# Redesigning a Minibinder Surface Against a DUF262 Domain-Containing Protein

The target is a DUF262 domain-containing protein from Moraxellaceae; the sequence shown may be one domain of it.

Target sequence: MNTTLMIEPMNIQQLLEKNFFIPAYQRGYRWNPQQIKDFLNDINQFEPKINDKGEKSWYCLQPLVLKPMDRDSISINGLDIEKTWYEVIDGQQRLTTIFLLIHYINEMWKGKSKYKEFTLKYQTRQSSSDFLNNLEIDINNASISEQNIDFFFISNAYQTIHEWAEGLESLGQLNSAELESKFVHYTKVIWYETDSDSVEVFTRLNVGKIPLTNRPLS

Starting binder sequence: SLPILSVEEIKELIREGKIEEAIDYSRVRFKDYPEQVKKLVEILRQLAPRFVKRVFEIGVELLGIAQQ

Predicted structure:
Amino acid sequence: MNTTLMIEPMNIQQLLEKNFFIPAYQRGYRWNPQQIKDFLNDINQFEPKINDKGEKSWYCLQPLVLKPMDRDSISINGLDIEKTWYEVIDGQQRLTTIFLLIHYINEMWKGKSKYKEFTLKYQTRQSSSDFLNNLEIDINNASISEQNIDFFFISNAYQTIHEWAEGLESLGQLNSAELESKFVHYTKVIWYETDSDSVEVFTRLNVGKIPLTNRPLS
Amino acid sequence: SLPILSVEEIKELIREGKIEEAIDYSRVRFKDYPEQVKKLVEILRQLAPRFVKRVFEIGVELLGIAQQ
């Protein structure tokens, strides 16, 4: 009964210092180009508004459900025991897409690394974790992405971000600085933090729920 | 003052599209809970109506698991 539940709206910038672990019972990354475009268009079309109290509105992404990992869980999974880690119970597809967009934004800044990129580690897909962490190198070797189905979807998603942004810029229909601001500062996830059993939480959230789309990605 | 509704009664209000009522009853339902849990109601008030159902359902599922 002493379990703690924390609920917090967090903007994307607040995620950048965090370390995430995706357990084996979750699928690899599977968003297709249309899902990426929908994600990008939703953010690009959002216009923050100031209310009577001077507070700016924000764009809500679907929630993230996370569990702080205890020391034993960190150690058993070969993770850096000097860091705080969160097991991702729900929202791993969105979280990976957020990572890719942050990486793209960092590339747009010629000085590189304007934003720290959060750590994202897959339990049974170590090559997917390595691919995400070395994305610039792996993009230059597109054939490598076809050696792993995760690589294919991640590489394709990142290429879709590039094509989307470049296409709209060539038409004068994208303000990159405005997109960056809206995404990093005025886009939030609803951060649910629980210390309950991960498999029980995952099962309860997925068995009785109707997907928001025709796909199991929301 | 409003009566205390069950979680299921509040979910029904949401299904019926009575979002403002569901938020008002949620405030009463969770008034004696820790501040972290009462943030659920504050968040619901800030959301476009189409997001209220999923955010509320996740919150109460996690709370139900934590209390058992």
């Amino acid at each position: 009964m002493n379990t703690t539940l924390m609920i917090e709206p967090m903007n994307i910038q607040q995620l950048l210092e965090k370390n995430f672990f995706i357990p084996a019972y979750q699928r690899g990354y599977r968003w297709n180009p249309q899902q990426i475009k929908d994600f990008l268009n939703d953010i690009n079309q959002f216009e923050p508004k100031i209310n009577d109290k001077g507070e700016k509105s924000w764009y809500c992404l679907q929630p993230l459900v996370l569990k702080p990992m205890d020391r034993d869980s960190i150690s058993i999974n070969g993770l850096d025991i000097e860091k705080t880690w969160y097991e991702v119970i729900d929202g791993q597809q969105r979280l990976t897409t957020i990572f890719l967009l942050i990486h793209y934004i960092n590339e747009m800044w010629k000085g590189k690394s304007k934003y720290k990129e959060f750590t994202l580690k897959y339990q049974t897909r170590q090559s997917s974790s390595d691919f995400l962490n070395n994305l610039e190198i792996d993009i230059n070797n597109a054939s490598i992405s076809e050696q792993n189905i995760d690589f294919f979807f991640i590489s394709n998603a990142y290429q879709t971000i590039h094509e989307w942004a470049e296409g709209l810029e060539s038409l004068g229909q994208l303000n990159s600085a405005e997109l960056e601001s809206k995404f990093v500062h005025y886009t939030k996830v609803i951060w649910y933090e629980t210390d309950s059993d991960s498999v029980e939480v995952f099962t309860r959230l997925n068995v009785g729920k109707i997907p928001l789309t025709n796909r199991p990605l929301s | 003052s409003l009566p205390i509704l069950s979680v299921e009664e509040i979910k029904e209000l949401i299904r019926e599209g009575k979002i403002e009522e569901a938020i008002d009853y949620s405030r009463v339902r969770f008034k004696d809970y820790p501040e972290q849990v009462k943030k659920l109601v504050e968040i619901l008030r800030q959301l476009a109506p189409r997001f209220v159902k999923r955010v509320f359902e996740i919150g109460v599922e996690l709370l139900g698991i934590a209390q058992q």

Every structure and every binding outcome below was computed; no laboratory measurement stands behind any of them.

## K39T + L62Y

Mutant K39T + L62Y, made in the starting design: predicted binding weakened relative to the parent. The starting design therefore remained the parent.

K39, on the binder's third helix, had formed a salt bridge with the target's E8. T39 is uncharged and only touched I7. L62, on the fourth helix, had been buried among the target's L5, V65, Y192, T194 and V201. Y62 kept L5, Y192 and T194, gained I7 and E193, and its side chain hydrogen-bonded to the backbone of M6 and E193, but V65 and V201 were lost. A likely reason for the decline is the loss of charge pairing and of some greasy contact, though the two substitutions cannot be separated.

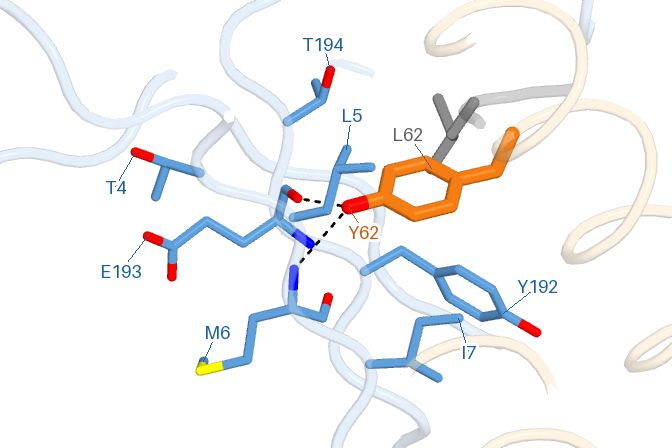
L62Y, with the old side chain in gray, the new one in orange and target residues T4, L5, M6, I7, Y192, E193 and T194 in blue. Here and below, any dashes link polar atoms that lie close in one sampled model; the description keeps to bonds found in a majority of the models.

## V55S

A note on V55S: predicted binding went up. The substitution was carried forward, and the V55S mutant became the parent.

Residue 55 lies on the fourth helix. V55 had packed against the target's I190 while its backbone hydrogen-bonded to Y192. S55 gave up the I190 contact but kept the hydrogen bond, which comes from the backbone and so did not depend on the valine side chain. Nearby, the binder's L47 now reached I190, and K39 packed on I7 and E8. The smaller serine may have left room for L47 to cover I190 in its place.

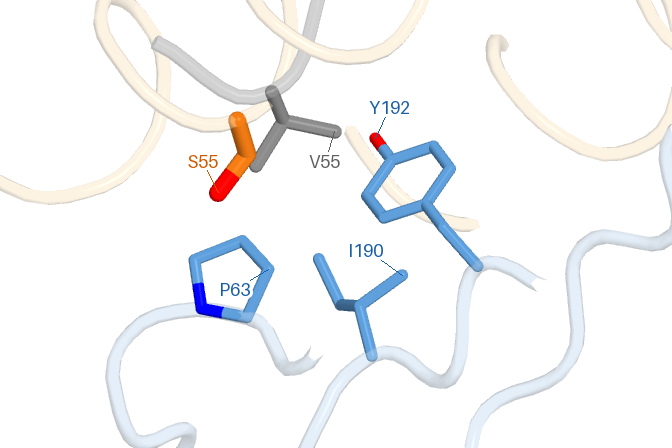
V55S beside target residues P63, I190 and Y192.

## Y33A

Introducing Y33A into the binder decreased its predicted affinity for the target, so V55S stayed the parent.

Y33 sits in the loop before the third helix. Its side chain had packed against the target's N2 and hydrogen-bonded to it. A33 made no lasting contact with the target. Alanine has neither an aromatic ring nor a hydroxyl group, which probably accounts for much of the loss. Contacts further off also went: K39 with E8, L47 with I190, and a hydrogen bond between the binder's Q68 and the target's E200. R54 gained a contact with Q62.

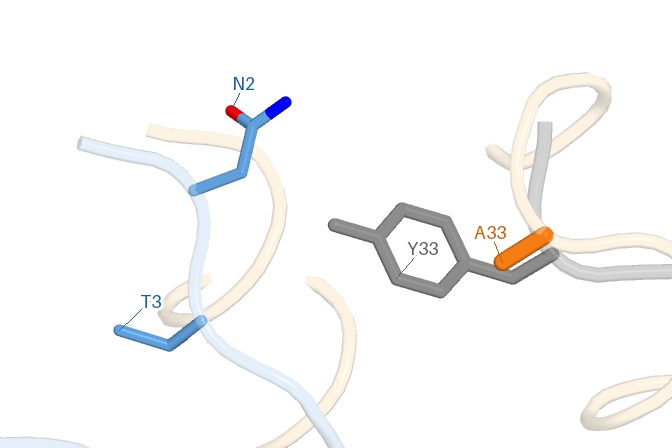
Y33A near target residues N2 and T3.

## I43W + E61Y

The predicted verdict on I43W + E61Y was reduced binding, and the parent was again kept.

I43, on the third helix, had nestled against the target's I7, P9 and I190. The much larger W43 held on to P9 and I190 and added C60, K188 and V189, but lost I7. On the fourth helix, E61 had paired its negative charge with the target's R204; Y61 still packed on R204 and L205, and added V201, but could form no salt bridge. Contacts from K39 to E8, L47 to W58 and I58 to P63 disappeared as well. Tryptophan's bulk may have disturbed these neighbours, but the pair was tested together, so neither substitution can be blamed alone.

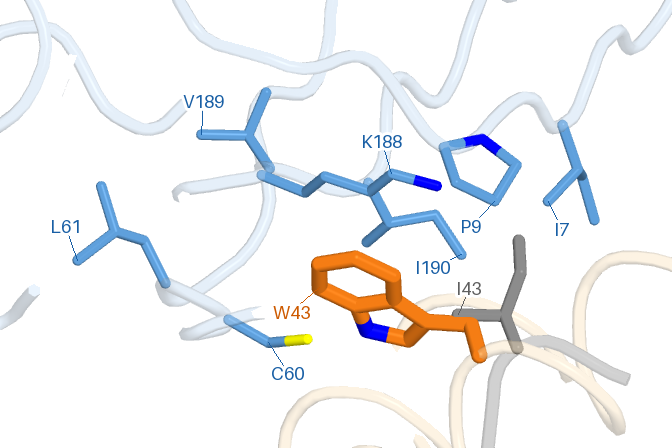
I43W among target residues I7, P9, C60, L61, K188, V189 and I190.

## F51L

Once F51L was adopted, the binder was predicted to bind the target more tightly. The substitution was kept, making V55S + F51L the parent.

Residue 51 is near the start of the fourth helix. F51 had packed against the target's Y59 and Q62; L51 packed against C60 and Q62. Elsewhere I58 gained V65, L62 regained T194 and I65 gained E200, while a hydrogen bond from Q46 to W58 was lost. Leucine is smaller than phenylalanine but still hydrophobic, and that may have let the helix settle more closely against the target.

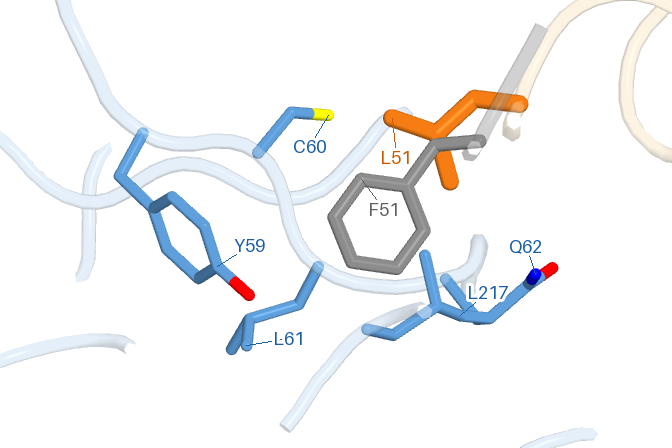
F51L with target residues Y59, C60, L61, Q62 and L217.

## I43A

Mutant I43A: predicted binding strongly weakened relative to the parent, which was left as it was.

Here I43 had again covered the target's I7, P9 and I190, and A43 touched only I190. Alanine's short side chain offers much less hydrophobic surface, the probable cause of the drop. Three contacts on the fourth helix vanished too: I58 with V65, L62 with T194, and I65 with E200. L40 picked up Y192, evidently too little to compensate.

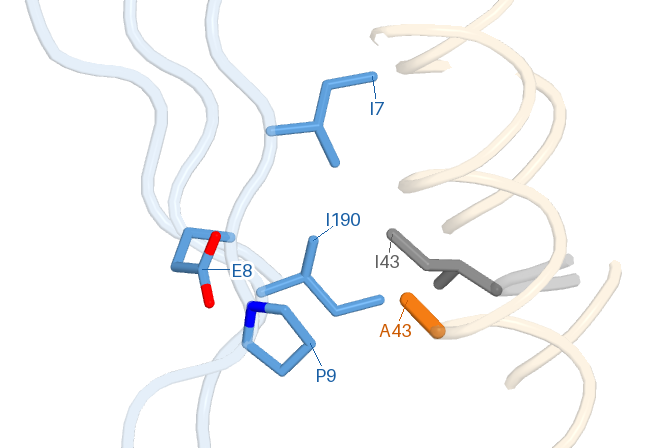
I43A facing target residues I7, E8, P9 and I190.

## K11Y

A note on K11Y: predicted binding went down by a large margin. The parent did not change.

K11 is on the first helix and made no lasting contact with the target. Neither did Y11. The only recorded change was a new contact between the binder's L40 and the target's Y192, which would not be expected to do harm. The contacts therefore do not explain this result.

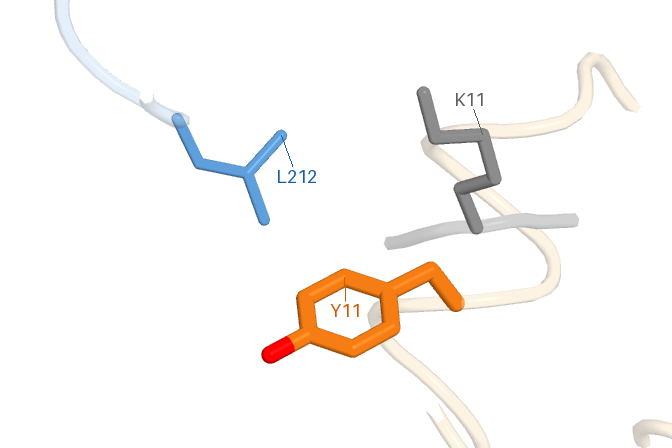
K11Y, with the previous binder laid onto the new pose and target residue L212 drawn.

## E61V

Introducing E61V into the binder left its predicted affinity for the target about the same. The substitution was not carried forward.

In this parent, E61 packed on the target's L205, with no lasting salt bridge to R204. V61 packed on both L205 and R204. With no steady charge pairing to lose, exchanging glutamate for a small hydrophobic residue may have cost little.

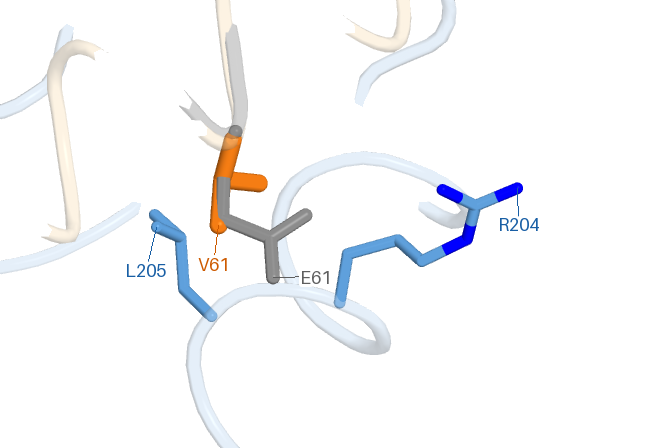
E61V against target residues R204 and L205.

## Q36N + L47M

The predicted verdict on Q36N + L47M was greatly reduced binding, and the parent was retained.

Q36, on the third helix, had only marginal contact with the target's L5 and I7; the side chain of N36 hydrogen-bonded to the backbone of L5. L47, in the loop between the third and fourth helices, had packed on W58, C60 and I190. M47 kept C60 and I190 but lost W58. Also gone were contacts from Y33 to N2, K39 to I7 and I65 to E200. Methionine's more flexible side chain may suit this spot less well, but the double mutant cannot show which substitution did the damage.

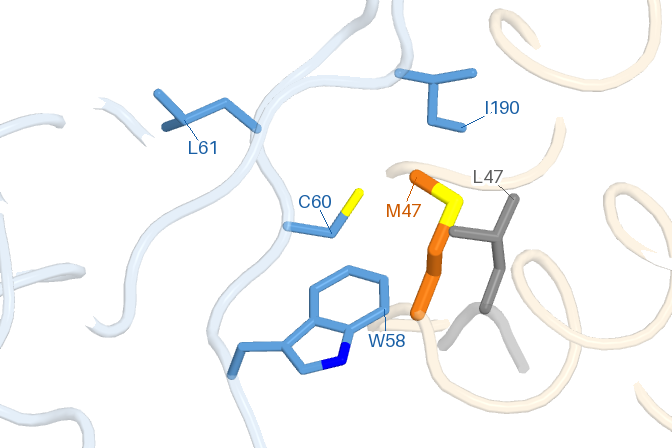
L47M near target residues W58, C60, L61 and I190.

## L62M

With L62M in place, the binder was predicted to bind the target more loosely. The parent went forward without it.

M62 kept all of leucine's partners, L5, V65, Y192, T194 and V201, and added L205. New hydrogen bonds appeared as well: the side chains of Y33 and Q36 reached the backbones of T3 and L5, and the backbone of A66 bonded to T3. Against these gains, I43 lost I7, L47 lost I190 and L51 lost Q62. Those hydrophobic losses may have mattered, but the contact changes as a whole do not clearly account for the decline.

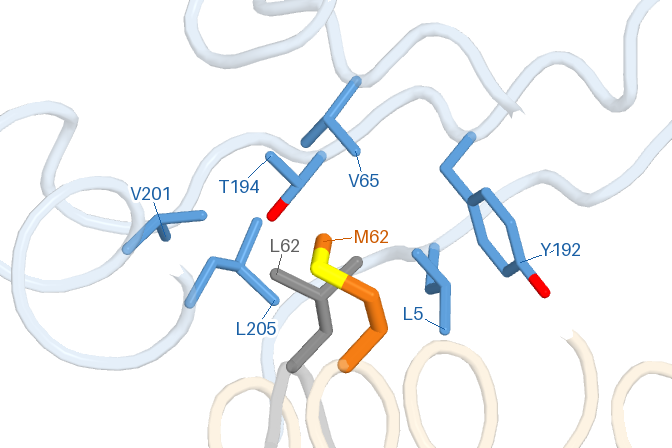
L62M surrounded by target residues L5, V65, Y192, T194, V201 and L205.

## R54N

Mutant R54N: predicted binding about unchanged relative to the parent. It was not adopted.

R54, on the fourth helix, had formed a salt bridge with the target's D90, and its side chain had hydrogen-bonded to the backbone of L205. The shorter, uncharged N54 lost both but hydrogen-bonded to Q62. Two hydrophobic contacts, I58 with V65 and L62 with T194, also went. The new polar contact may have offset part of the loss, which suggests that the arginine's interactions contributed little overall.

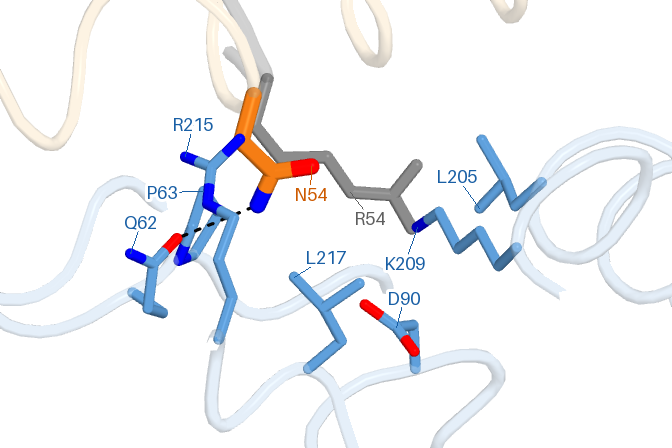
R54N with target residues Q62, P63, D90, L205, K209, R215 and L217.

## L51D + I65R

A note on L51D + I65R: predicted binding went down sharply, and the parent stayed in place.

Both positions are on the fourth helix. L51 had packed on the target's C60 and Q62, and I65 on E200, V201 and R204. The mutant's placement on the target was too uncertain for its new contacts to be read. Each substitution put a charge where a hydrophobic side chain had packed, a plausible reason for the failure, but their separate effects are unknown.

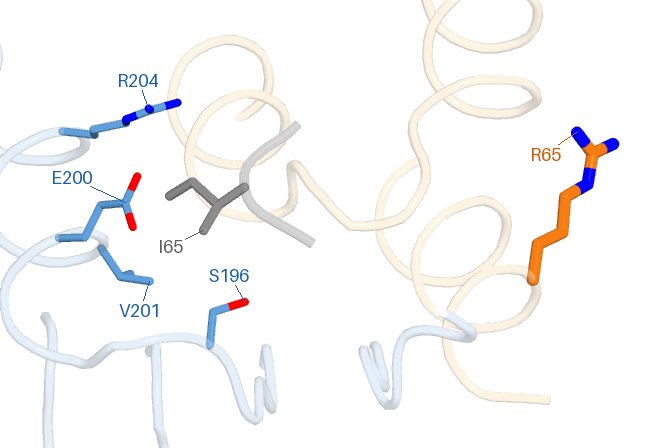
I65R, with the mutant laid onto the earlier design's pose beside target residues S196, E200, V201 and R204.

## Y33Q + E57K

Introducing Y33Q + E57K into the binder greatly decreased its predicted affinity for the target. Neither substitution was kept.

Y33 had packed on the target's N2, whereas E57, on the fourth helix, had made no lasting contact. Again the model gave no dependable placement for the mutant, so its contacts cannot be compared. Glutamine is polar but lacks tyrosine's aromatic ring, and that loss may have contributed, as it may have in Y33A. The share due to E57K remains open.

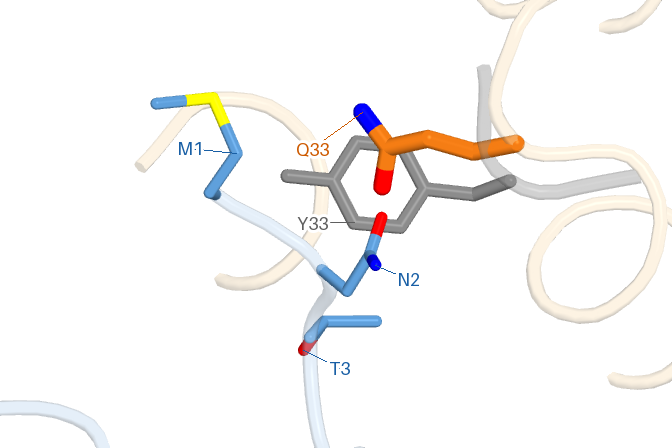
Y33Q, with the mutant laid onto the earlier design's pose near target residues M1, N2 and T3.

## K31P + L47I

The predicted verdict on K31P + L47I was improved binding. Both substitutions were carried forward, joining V55S and F51L in the parent.

Residue 31 is in the loop before the third helix, and neither K31 nor P31 made lasting contact with the target. I47 packed on W58, C60 and I190, just as L47 had. The differences lay elsewhere: the side chains of Y33 and Q36 hydrogen-bonded to the backbones of T3 and L5, and L40 reached Y192, while contacts from Y33 to N2, I58 to V65 and L62 to T194 were lost. The added hydrogen bonds may have helped, but nothing shows which substitution brought them.

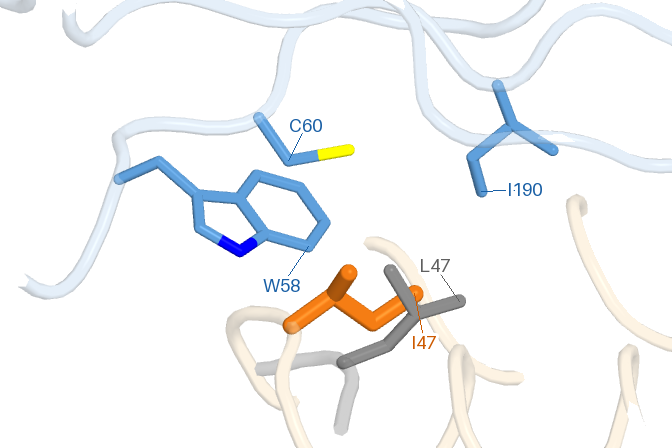
L47I against target residues W58, C60 and I190.

## I47A

With I47A in place, the binder was predicted to bind the target far more loosely, so the parent kept I47.

I47 had spanned W58, C60 and I190; A47 touched only W58. The binder's L51 also lost C60, and K39 lost its packing on E8. R50 gained a salt bridge with the target's D42, and L40 packed on I7, but neither rescued the prediction. The likeliest reason is lost hydrophobic surface, much as in I43A.

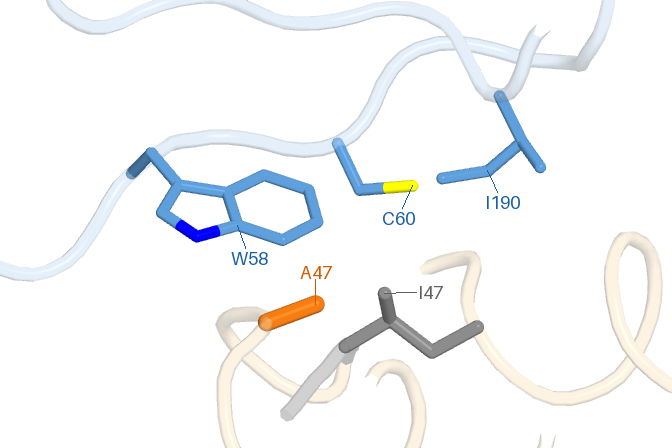
I47A beside target residues W58, C60 and I190.

## The final design

The best design overall was the starting binder with K31P, L47I, F51L and V55S. It was predicted to bind far better than the starting design, and its modelled interface was confident.

Final binder sequence: SLPILSVEEIKELIREGKIEEAIDYSRVRFPDYPEQVKKLVEILRQIAPRLVKRSFEIGVELLGIAQQ

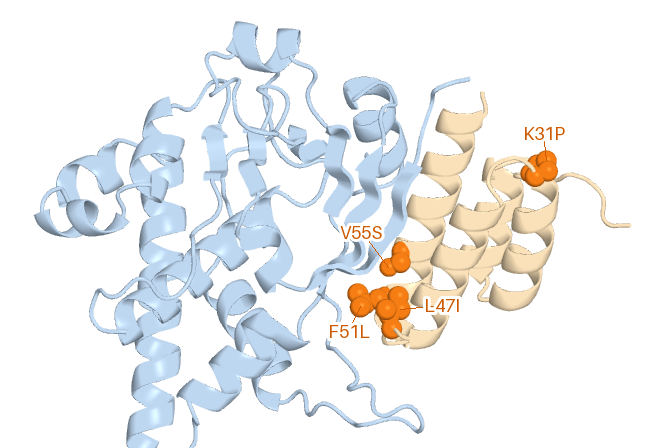
The whole complex, with the target in pale blue, the binder in pale orange and the side chains that differ from the start as orange spheres.

## What this target wants from a binder

The predictions favor a hydrophobic core made by the binder's third and fourth helices and the loop between them. Position 43 favors isoleucine, which meets P9 and I190: alanine was far worse, and tryptophan was worse in a double mutant. Position 47 needs a sizeable aliphatic side chain against W58, C60 and I190. Isoleucine served well there and alanine did not, while methionine was tested only alongside Q36N. At 51, leucine was favored over phenylalanine. At 62, leucine did better than methionine, and the tyrosine result is clouded by K39T.

Around this core, Y33 is worth keeping near N2 and T3, and a lysine at 39 suits the negative charge of E8, although its removal was never tested alone. Position 55 favors a small serine, whose backbone still bonds to Y192. Positions 54 and 61 look more forgiving, since R54N and E61V changed little.

What to avoid is trimming the hydrophobic residues at 43 and 47 to alanine and, more tentatively, placing charges at 51 and 65, which were tested only together. K11Y adds a caution: a residue that makes no contact with the target can still matter to the prediction.